# Side-chain replacements in a minibinder for a C4-type zinc ribbon protein

The target is a C4-type zinc ribbon domain-containing protein from the FCB group of bacteria.

Target sequence: MKEHAVKEELEHLVILNDIELLIDDLGKGNDAIERELGFDVSRKSDLEEARNRTRDKCNADLLRRYDRIRRKYGRVIAPVFDGVCYGCFQRLPTQLAQENRNEEILSCPHCGRFLYFMR

Starting binder: RDERIREEMRRLSRPVTRFFRRAILKAIFSGEISPDDDGSLSSIIRARFKPVVQILPALYRRLRRQ

A model of the two together, with the target as the first chain:
Amino acid sequence: MKEHAVKEELEHLVILNDIELLIDDLGKGNDAIERELGFDVSRKSDLEEARNRTRDKCNADLLRRYDRIRRKYGRVIAPVFDGVCYGCFQRLPTQLAQENRNEEILSCPHCGRFLYFMR
Amino acid sequence: RDERIREEMRRLSRPVTRFFRRAILKAIFSGEISPDDDGSLSSIIRARFKPVVQILPALYRRLRRQ
């Protein structure tokens, strides 16, 4: 299977979004996730540090756009499959719906999310 | 009509994507997966979005057929 090239800056934004959403999930109160992870102080600190490291790797202009969308929707990266943005579930314009676009930093014209093309 | 389907997809997709996100992060914290390796990062991201190609399209098609 051929691997598709992905811009490094996009990959970092995806990981950052995952980390920040997990932090949000943990902050929703007592839940089994903390017990399931075998949670202790060093692991909580590792999560917070991973967030900070990932932010340091991000391009400043992209991070500014990311944070704006993060405040509005929470989920910033939208996977694309069959020409549909799976952030807002609207069909993308034909020019944008083509495969193998992960070497570019592209945004959904409807919701503004960063697009990650799954095929 | 289309807006109703999109709202339902947003509602249905949230627990699915949350489940896979938690599973990936759990593997990272246990040491099973390292995000610092270039090959590992791409694999982690593809695994994170696996439900977009396996689960959510089937839900979308079902909602469109109603």

Every structure and binding outcome here comes from computation, not from experiment.

## Trial 1: Ala47Arg

Predicted affinity with Ala47Arg: about level with the starting design, which remained the current lead. Position 47, in the binder's second helix, made no lasting contact with the target as either alanine or arginine. The binder shifted and traded some contacts along its first helix, with no apparent net benefit.

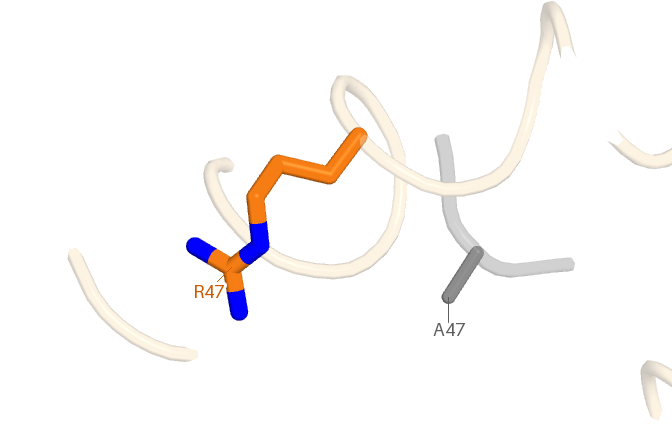
Ala47Arg, with the old binder overlaid on the new pose and no target residue near enough to draw; close-ups show old side chains in gray, new ones in orange and target residues in blue. In every panel, a dashed line is a polar contact in that particular model; only those that persist from model to model count as bonds in the text.

## Trial 2: Arg21Asn and Phe49Ile

The binder received Arg21Asn and Phe49Ile, and predicted binding was severely impaired. In the first helix, Arg21 had formed a salt bridge with the target's Asp25 and touched Asp18 and Leu21. In the second, Phe49 had nestled among the target's Val14, Ile77, Pro79, Tyr116 and Met118. The variant could not be placed reliably. Losing either the charge or the ring could have been responsible.

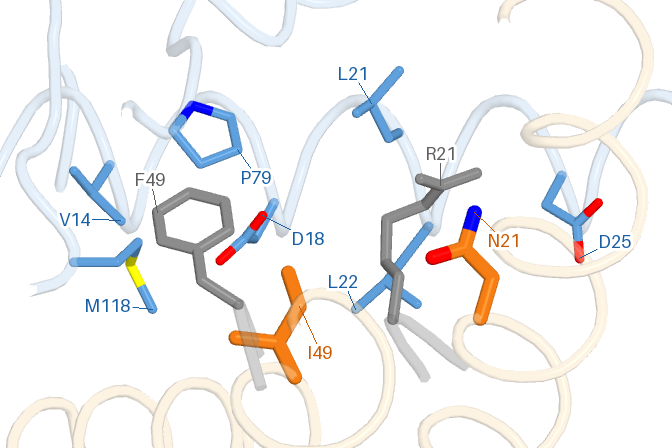
Arg21Asn and Phe49Ile, with target residues including Val14, Asp18, Asp25, Pro79 and Met118.

## Trial 3: Arg22Lys and Phe29Arg

Carrying Arg22Lys and Phe29Arg, the binder had a weaker predicted interaction than the current lead. On the first helix, Arg22 had paired with the target's Asp25 and touched Ile33, while Phe29 had rested against Leu47. No dependable pose emerged. Lysine keeps the charge, whereas arginine is a poor partner for a leucine, so position 29 is the likelier cause, though it was not tested alone.

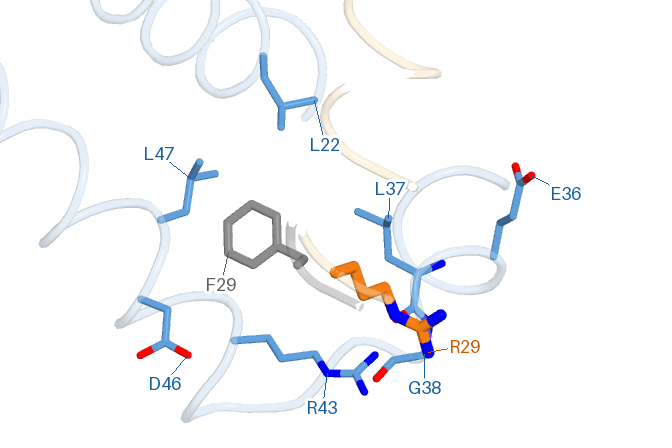
Phe29Arg, overlaid on the earlier design's pose, near target residues including Leu37, Arg43 and Leu47.

## Trial 4: Leu25Ile and Leu56Trp

The Leu25Ile, Leu56Trp mutant was expected to bind far less avidly than the current lead. Leu25, in the first helix, had fitted against the target's Asp18, Ile19 and Leu22, and Leu56, in the second, against Tyr86. The variant's position was uncertain. Isoleucine branches closer to the backbone and tryptophan is much bulkier, so either may have spoiled a close fit.

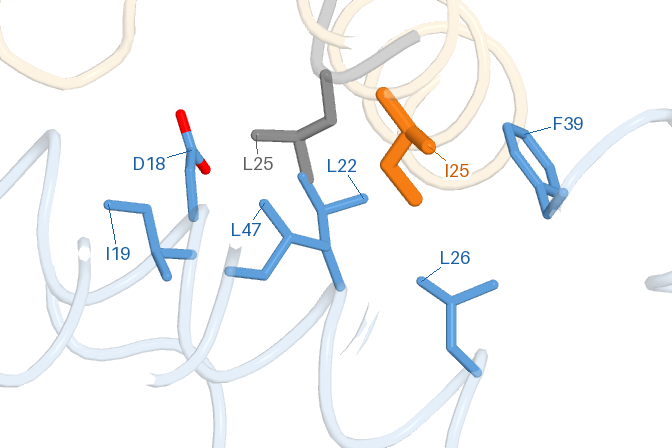
Leu25Ile, with target residues including Asp18, Ile19 and Leu22.

## Trial 5: Met9Leu

Predicted affinity with Met9Leu: a steep decline from the current lead. Met9, early in the first helix, had lain against Phe89 in a target loop, and with leucine there the complex could not be modelled with confidence. Methionine's flexible, unbranched chain may suit that ring especially well, but one contact hardly explains so large a loss.

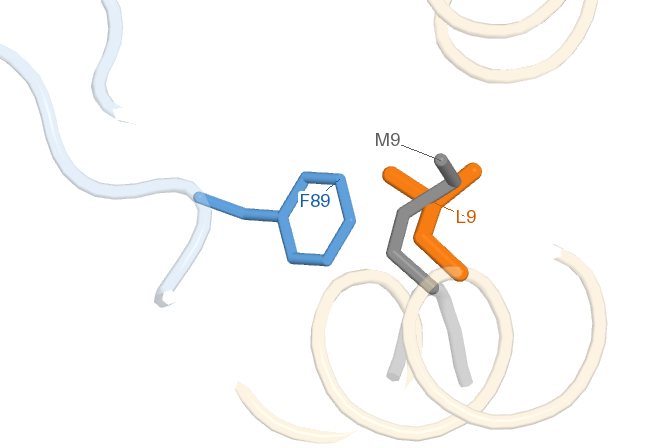
Met9Leu beside the target's Phe89.

## Trial 6: Phe49Tyr

The binder was changed by Phe49Tyr, and predicted binding suffered. Where phenylalanine had sat in a largely nonpolar patch of the target, tyrosine only grazed Arg75 and Pro79. The binder moved, bringing its Tyr60 to the target's Val84 but losing contacts with Val14, Asp25 and Tyr86. The patch probably had no comfortable place for a hydroxyl group.

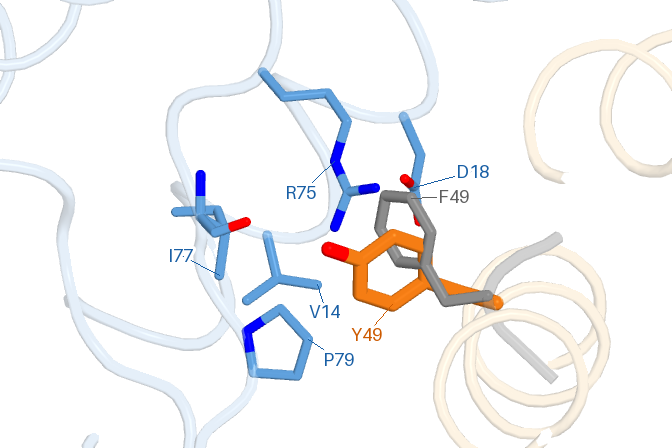
Phe49Tyr, with the old binder overlaid on the new pose, near the target's Val14, Asp18, Arg75, Ile77 and Pro79.

## Trial 7: Pro57Ala

With Pro57Ala, the binder formed a much stronger predicted interaction, and this variant became the current lead. Alanine touched the same target rings as proline had, Phe81 and Tyr86. Proline lacks the backbone hydrogen that a helix needs for regular bonding, so removing it may have let the second helix sit better.

The pose also shifted, bringing the binder's Arg21 and Ile24 against the target's Leu22 and breaking the salt bridge from the binder's Arg22. Much the same exchange had brought no gain in trial 1, so it is unlikely to be the explanation.

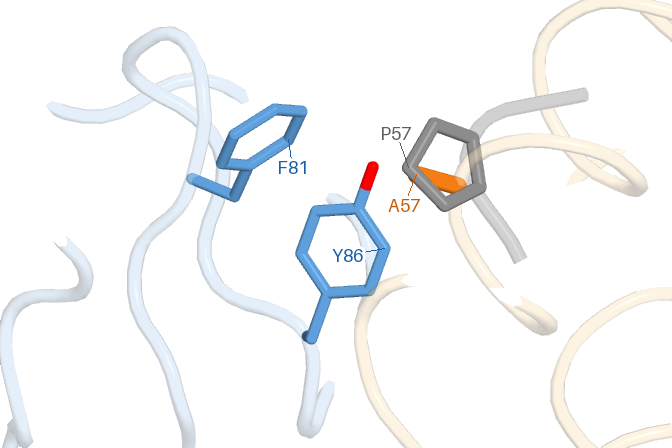
Pro57Ala beside the target's Phe81 and Tyr86.

## Trial 8: Ile45Tyr

The Ile45Tyr mutant was predicted to hold the target far less tightly than the current lead. Ile45, in the second helix, had rested against Ile15 and Asp18 on a target helix, whereas tyrosine met Val14 instead. The binder's Ile28 and Phe29 also lost touch with the target's Leu47 and Asp40, respectively. The ring was probably too large for a spot that suited a compact side chain.

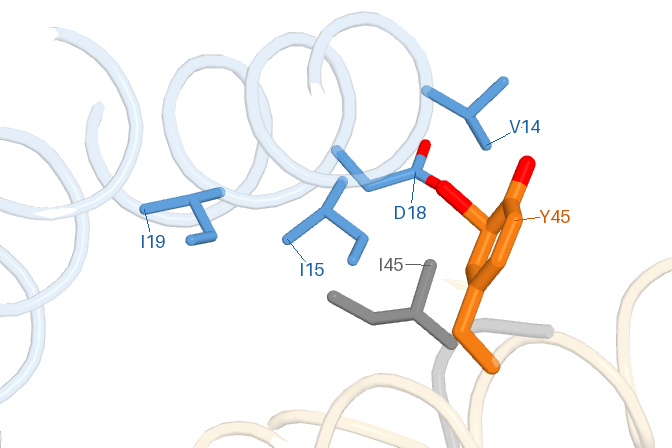
Ile45Tyr with the target's Val14, Ile15, Asp18 and Ile19.

## Trial 9: Met9Glu and Ile28Thr

Predicted affinity with Met9Glu and Ile28Thr: far below the current lead. Met9 had contacted the target's Phe89, and Ile28, late in the first helix, had contacted Arg43 and Leu47. No reliable placement was found. Both replacements put polar groups where nonpolar ones had met the target, and their effects cannot be separated, although position 9 had already proved sensitive.

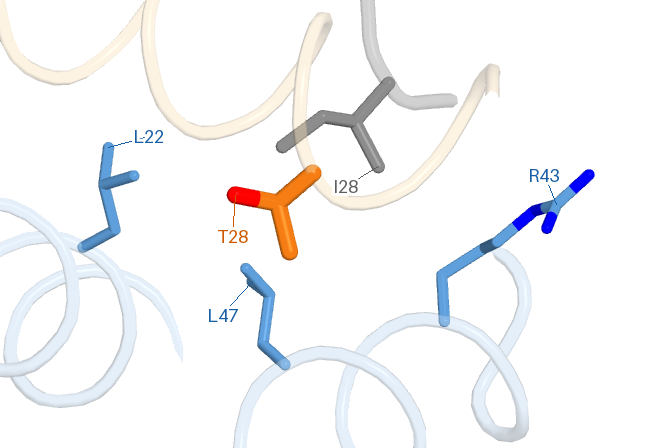
Ile28Thr, overlaid on the earlier design's pose, near the target's Leu22, Arg43 and Leu47.

## Trial 10: Lys26Pro

The binder took on Lys26Pro, and the result was an impairment of predicted binding. Lysine had only brushed the target's Leu37, and proline made no persistent contact. Further along the first helix, Ile28 lost the target's Arg43, and Phe29 lost Leu37 and Asp40. Proline probably distorted the turn that presents these two side chains.

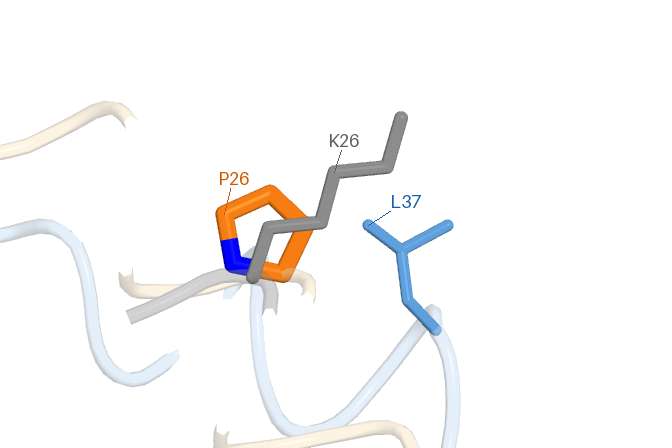
Lys26Pro near the target's Leu37.

## Trial 11: Lys26Arg and Arg46Phe

Carrying Lys26Arg and Arg46Phe, the binder formed a stronger predicted interaction and took over as the current lead. Position 26 merely swapped a light touch on the target's Leu37 for one on Glu36. In the second helix, Arg46 had skimmed the target's Glu11 and Ile15, whereas phenylalanine settled against both, plus Val14 and Tyr116. Covering that mostly nonpolar surface is a plausible source of the gain, but neither replacement was tried alone.

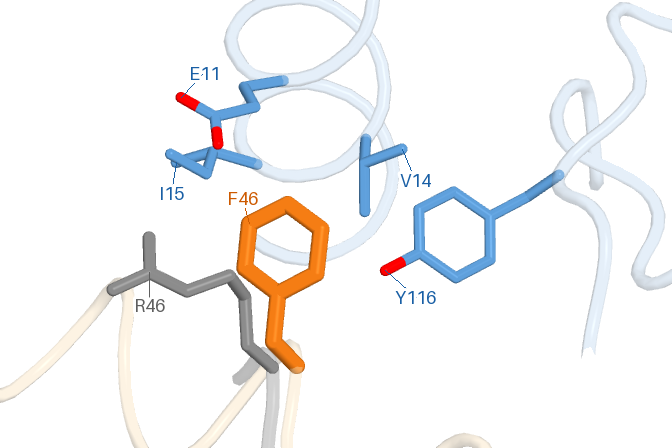
Arg46Phe with the target's Glu11, Val14, Ile15 and Tyr116.

## Trial 12: Arg22Gln

The Arg22Gln mutant was expected to bind about as well as the current lead, and was not kept. Glutamine preserved arginine's contact with the target's Ile33, though the binder's Ser13 slipped away from Phe89. With its salt bridge gone since trial 7, position 22 apparently had little need for a charge.

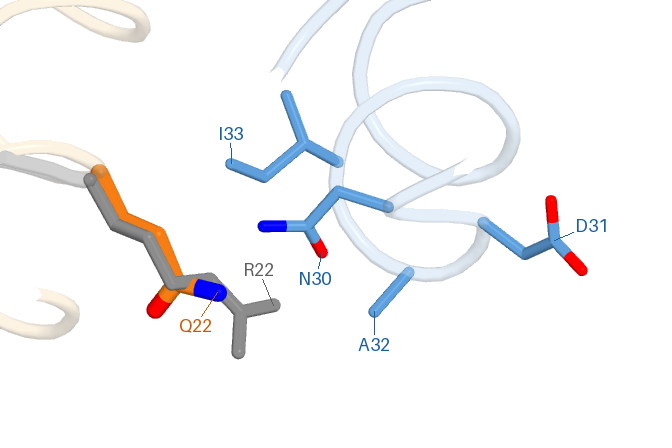
Arg22Gln near the target's Asn30, Asp31, Ala32 and Ile33.

## Trial 13: Arg6Pro

Predicted affinity with Arg6Pro: an improvement, making this the current lead. Arg6 had touched the target's Phe89 and Gln90, and proline kept only Phe89. The binder's Arg21 and Arg26 gained contacts with the target's Asp25 and Leu37, respectively, while its Arg10 lost a hydrogen bond to the backbone of Cys88. Proline is easier to accommodate near the start of a helix and can lie flat against an aromatic ring, either of which may have helped.

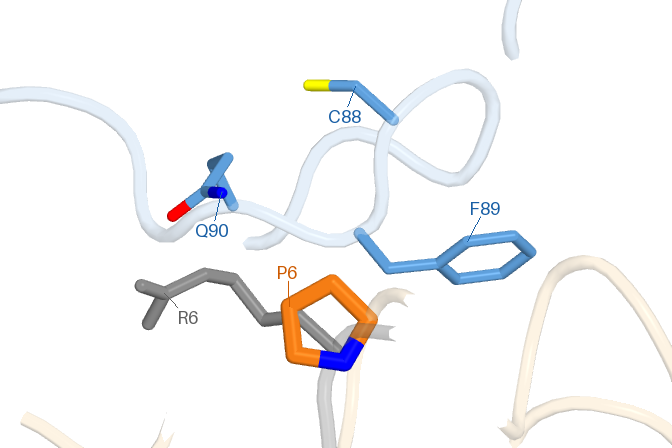
Arg6Pro beside the target's Cys88, Phe89 and Gln90.

## Trial 14: Arg18Lys

The binder was altered by Arg18Lys, with no net effect on predicted binding, so the current lead stood. Arg18, in the first helix, had formed salt bridges with the target's Asp25 and Asp31 while lying near the like-charged Lys28. Lysine held no stable contact. Relief of that repulsion may have offset the loss, as may the binder's Pro6 reaching the target's Gln90 and its Arg10 regaining the bond to Cys88.

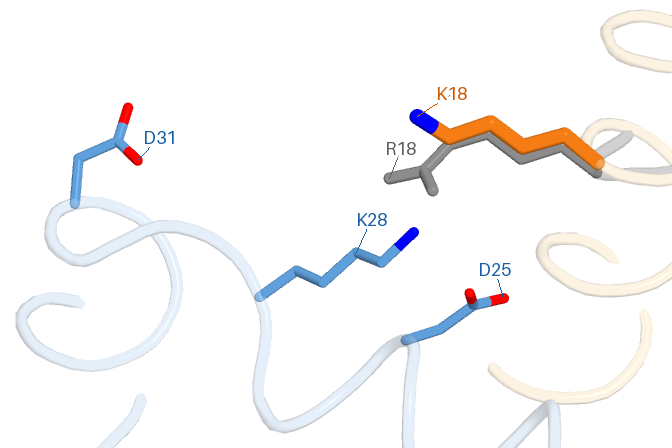
Arg18Lys with the target's Asp25, Lys28 and Asp31.

## Trial 15: Lys50Arg

With Lys50Arg, the predicted interaction roughly matched that of the current lead, which was retained. In the second helix, lysine had just reached the target's Met118, and arginine lay more fully against it. The binder's Phe49 also picked up the target's Pro79, but these additions seemingly counted for little.

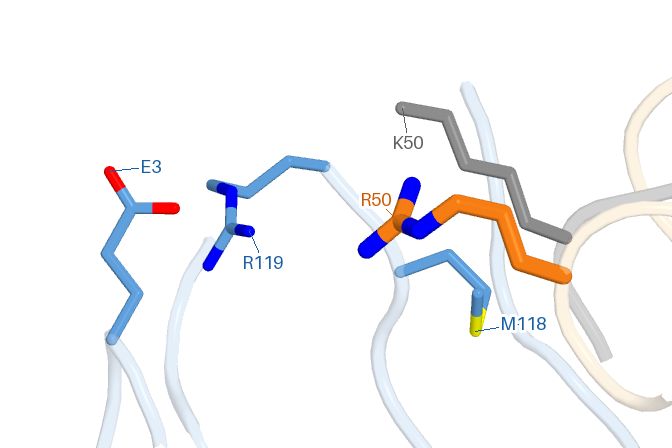
Lys50Arg near the target's Glu3, Met118 and Arg119.

## Trial 16: Leu12Ala

The Leu12Ala mutant was predicted to bind much as the current lead did, and was set aside. Neither side chain at this first-helix position consistently touched the target, which probably explains the tolerance. Elsewhere, the binder's Phe49 gained the target's Pro79 and its Arg21 lost a close contact with Asp25.

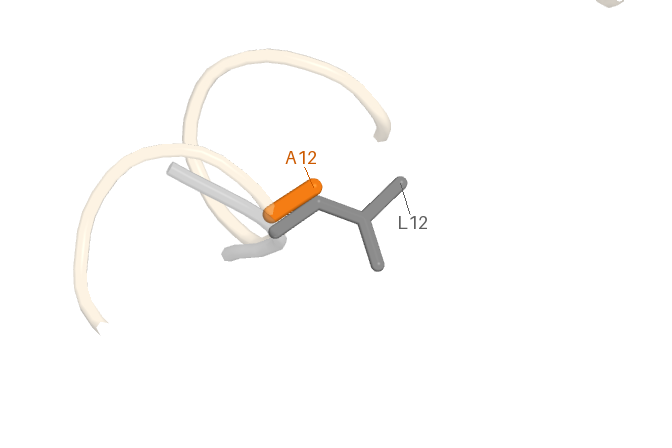
Leu12Ala, with no target residue near enough to draw.

## The final design

The best design came from trial 13 and carried Arg6Pro, Lys26Arg, Arg46Phe and Pro57Ala. Its interface was modelled with confidence, and its predicted binding was far stronger than that of the starting design.

Final binder: RDERIPEEMRRLSRPVTRFFRRAILRAIFSGEISPDDDGSLSSIIFARFKPVVQILAALYRRLRRQ

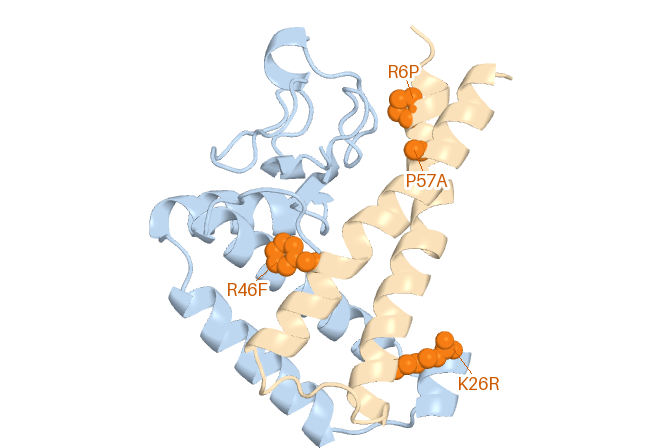
The final complex, with the target in pale blue, the binder in pale orange and the side chains that differ from the start as orange spheres.

## What this target wants from a binder

The predictions favored well-fitted nonpolar side chains along both binder helices. On the second, that meant phenylalanines at 46 and 49 over the target's Val14 and Tyr116, a compact isoleucine at 45 against Ile15, and alanine at 57 beside Phe81. On the first, it meant proline at 6 and methionine at 9 against the target's Phe89. Leu25, Phe29 and Leu56 also carried the modelled interface, though they were only replaced in pairs.

Charge appeared to play a supporting role. The binder's Arg21, Arg26 and Arg48 paired with the target's Asp25, Glu36 and Asp18, respectively, and its Asp38 with Arg53 and Lys57. The replacements tried singly at binder positions 12, 18, 22, 47 and 50 made little predicted difference.

The predictions argued against tyrosine at 45 or 49, against even a conservative leucine at 9, and probably against polar groups at 28 and 29. Proline depended on its place: it was favored near the start of the first helix, but disfavored at 26 and 57.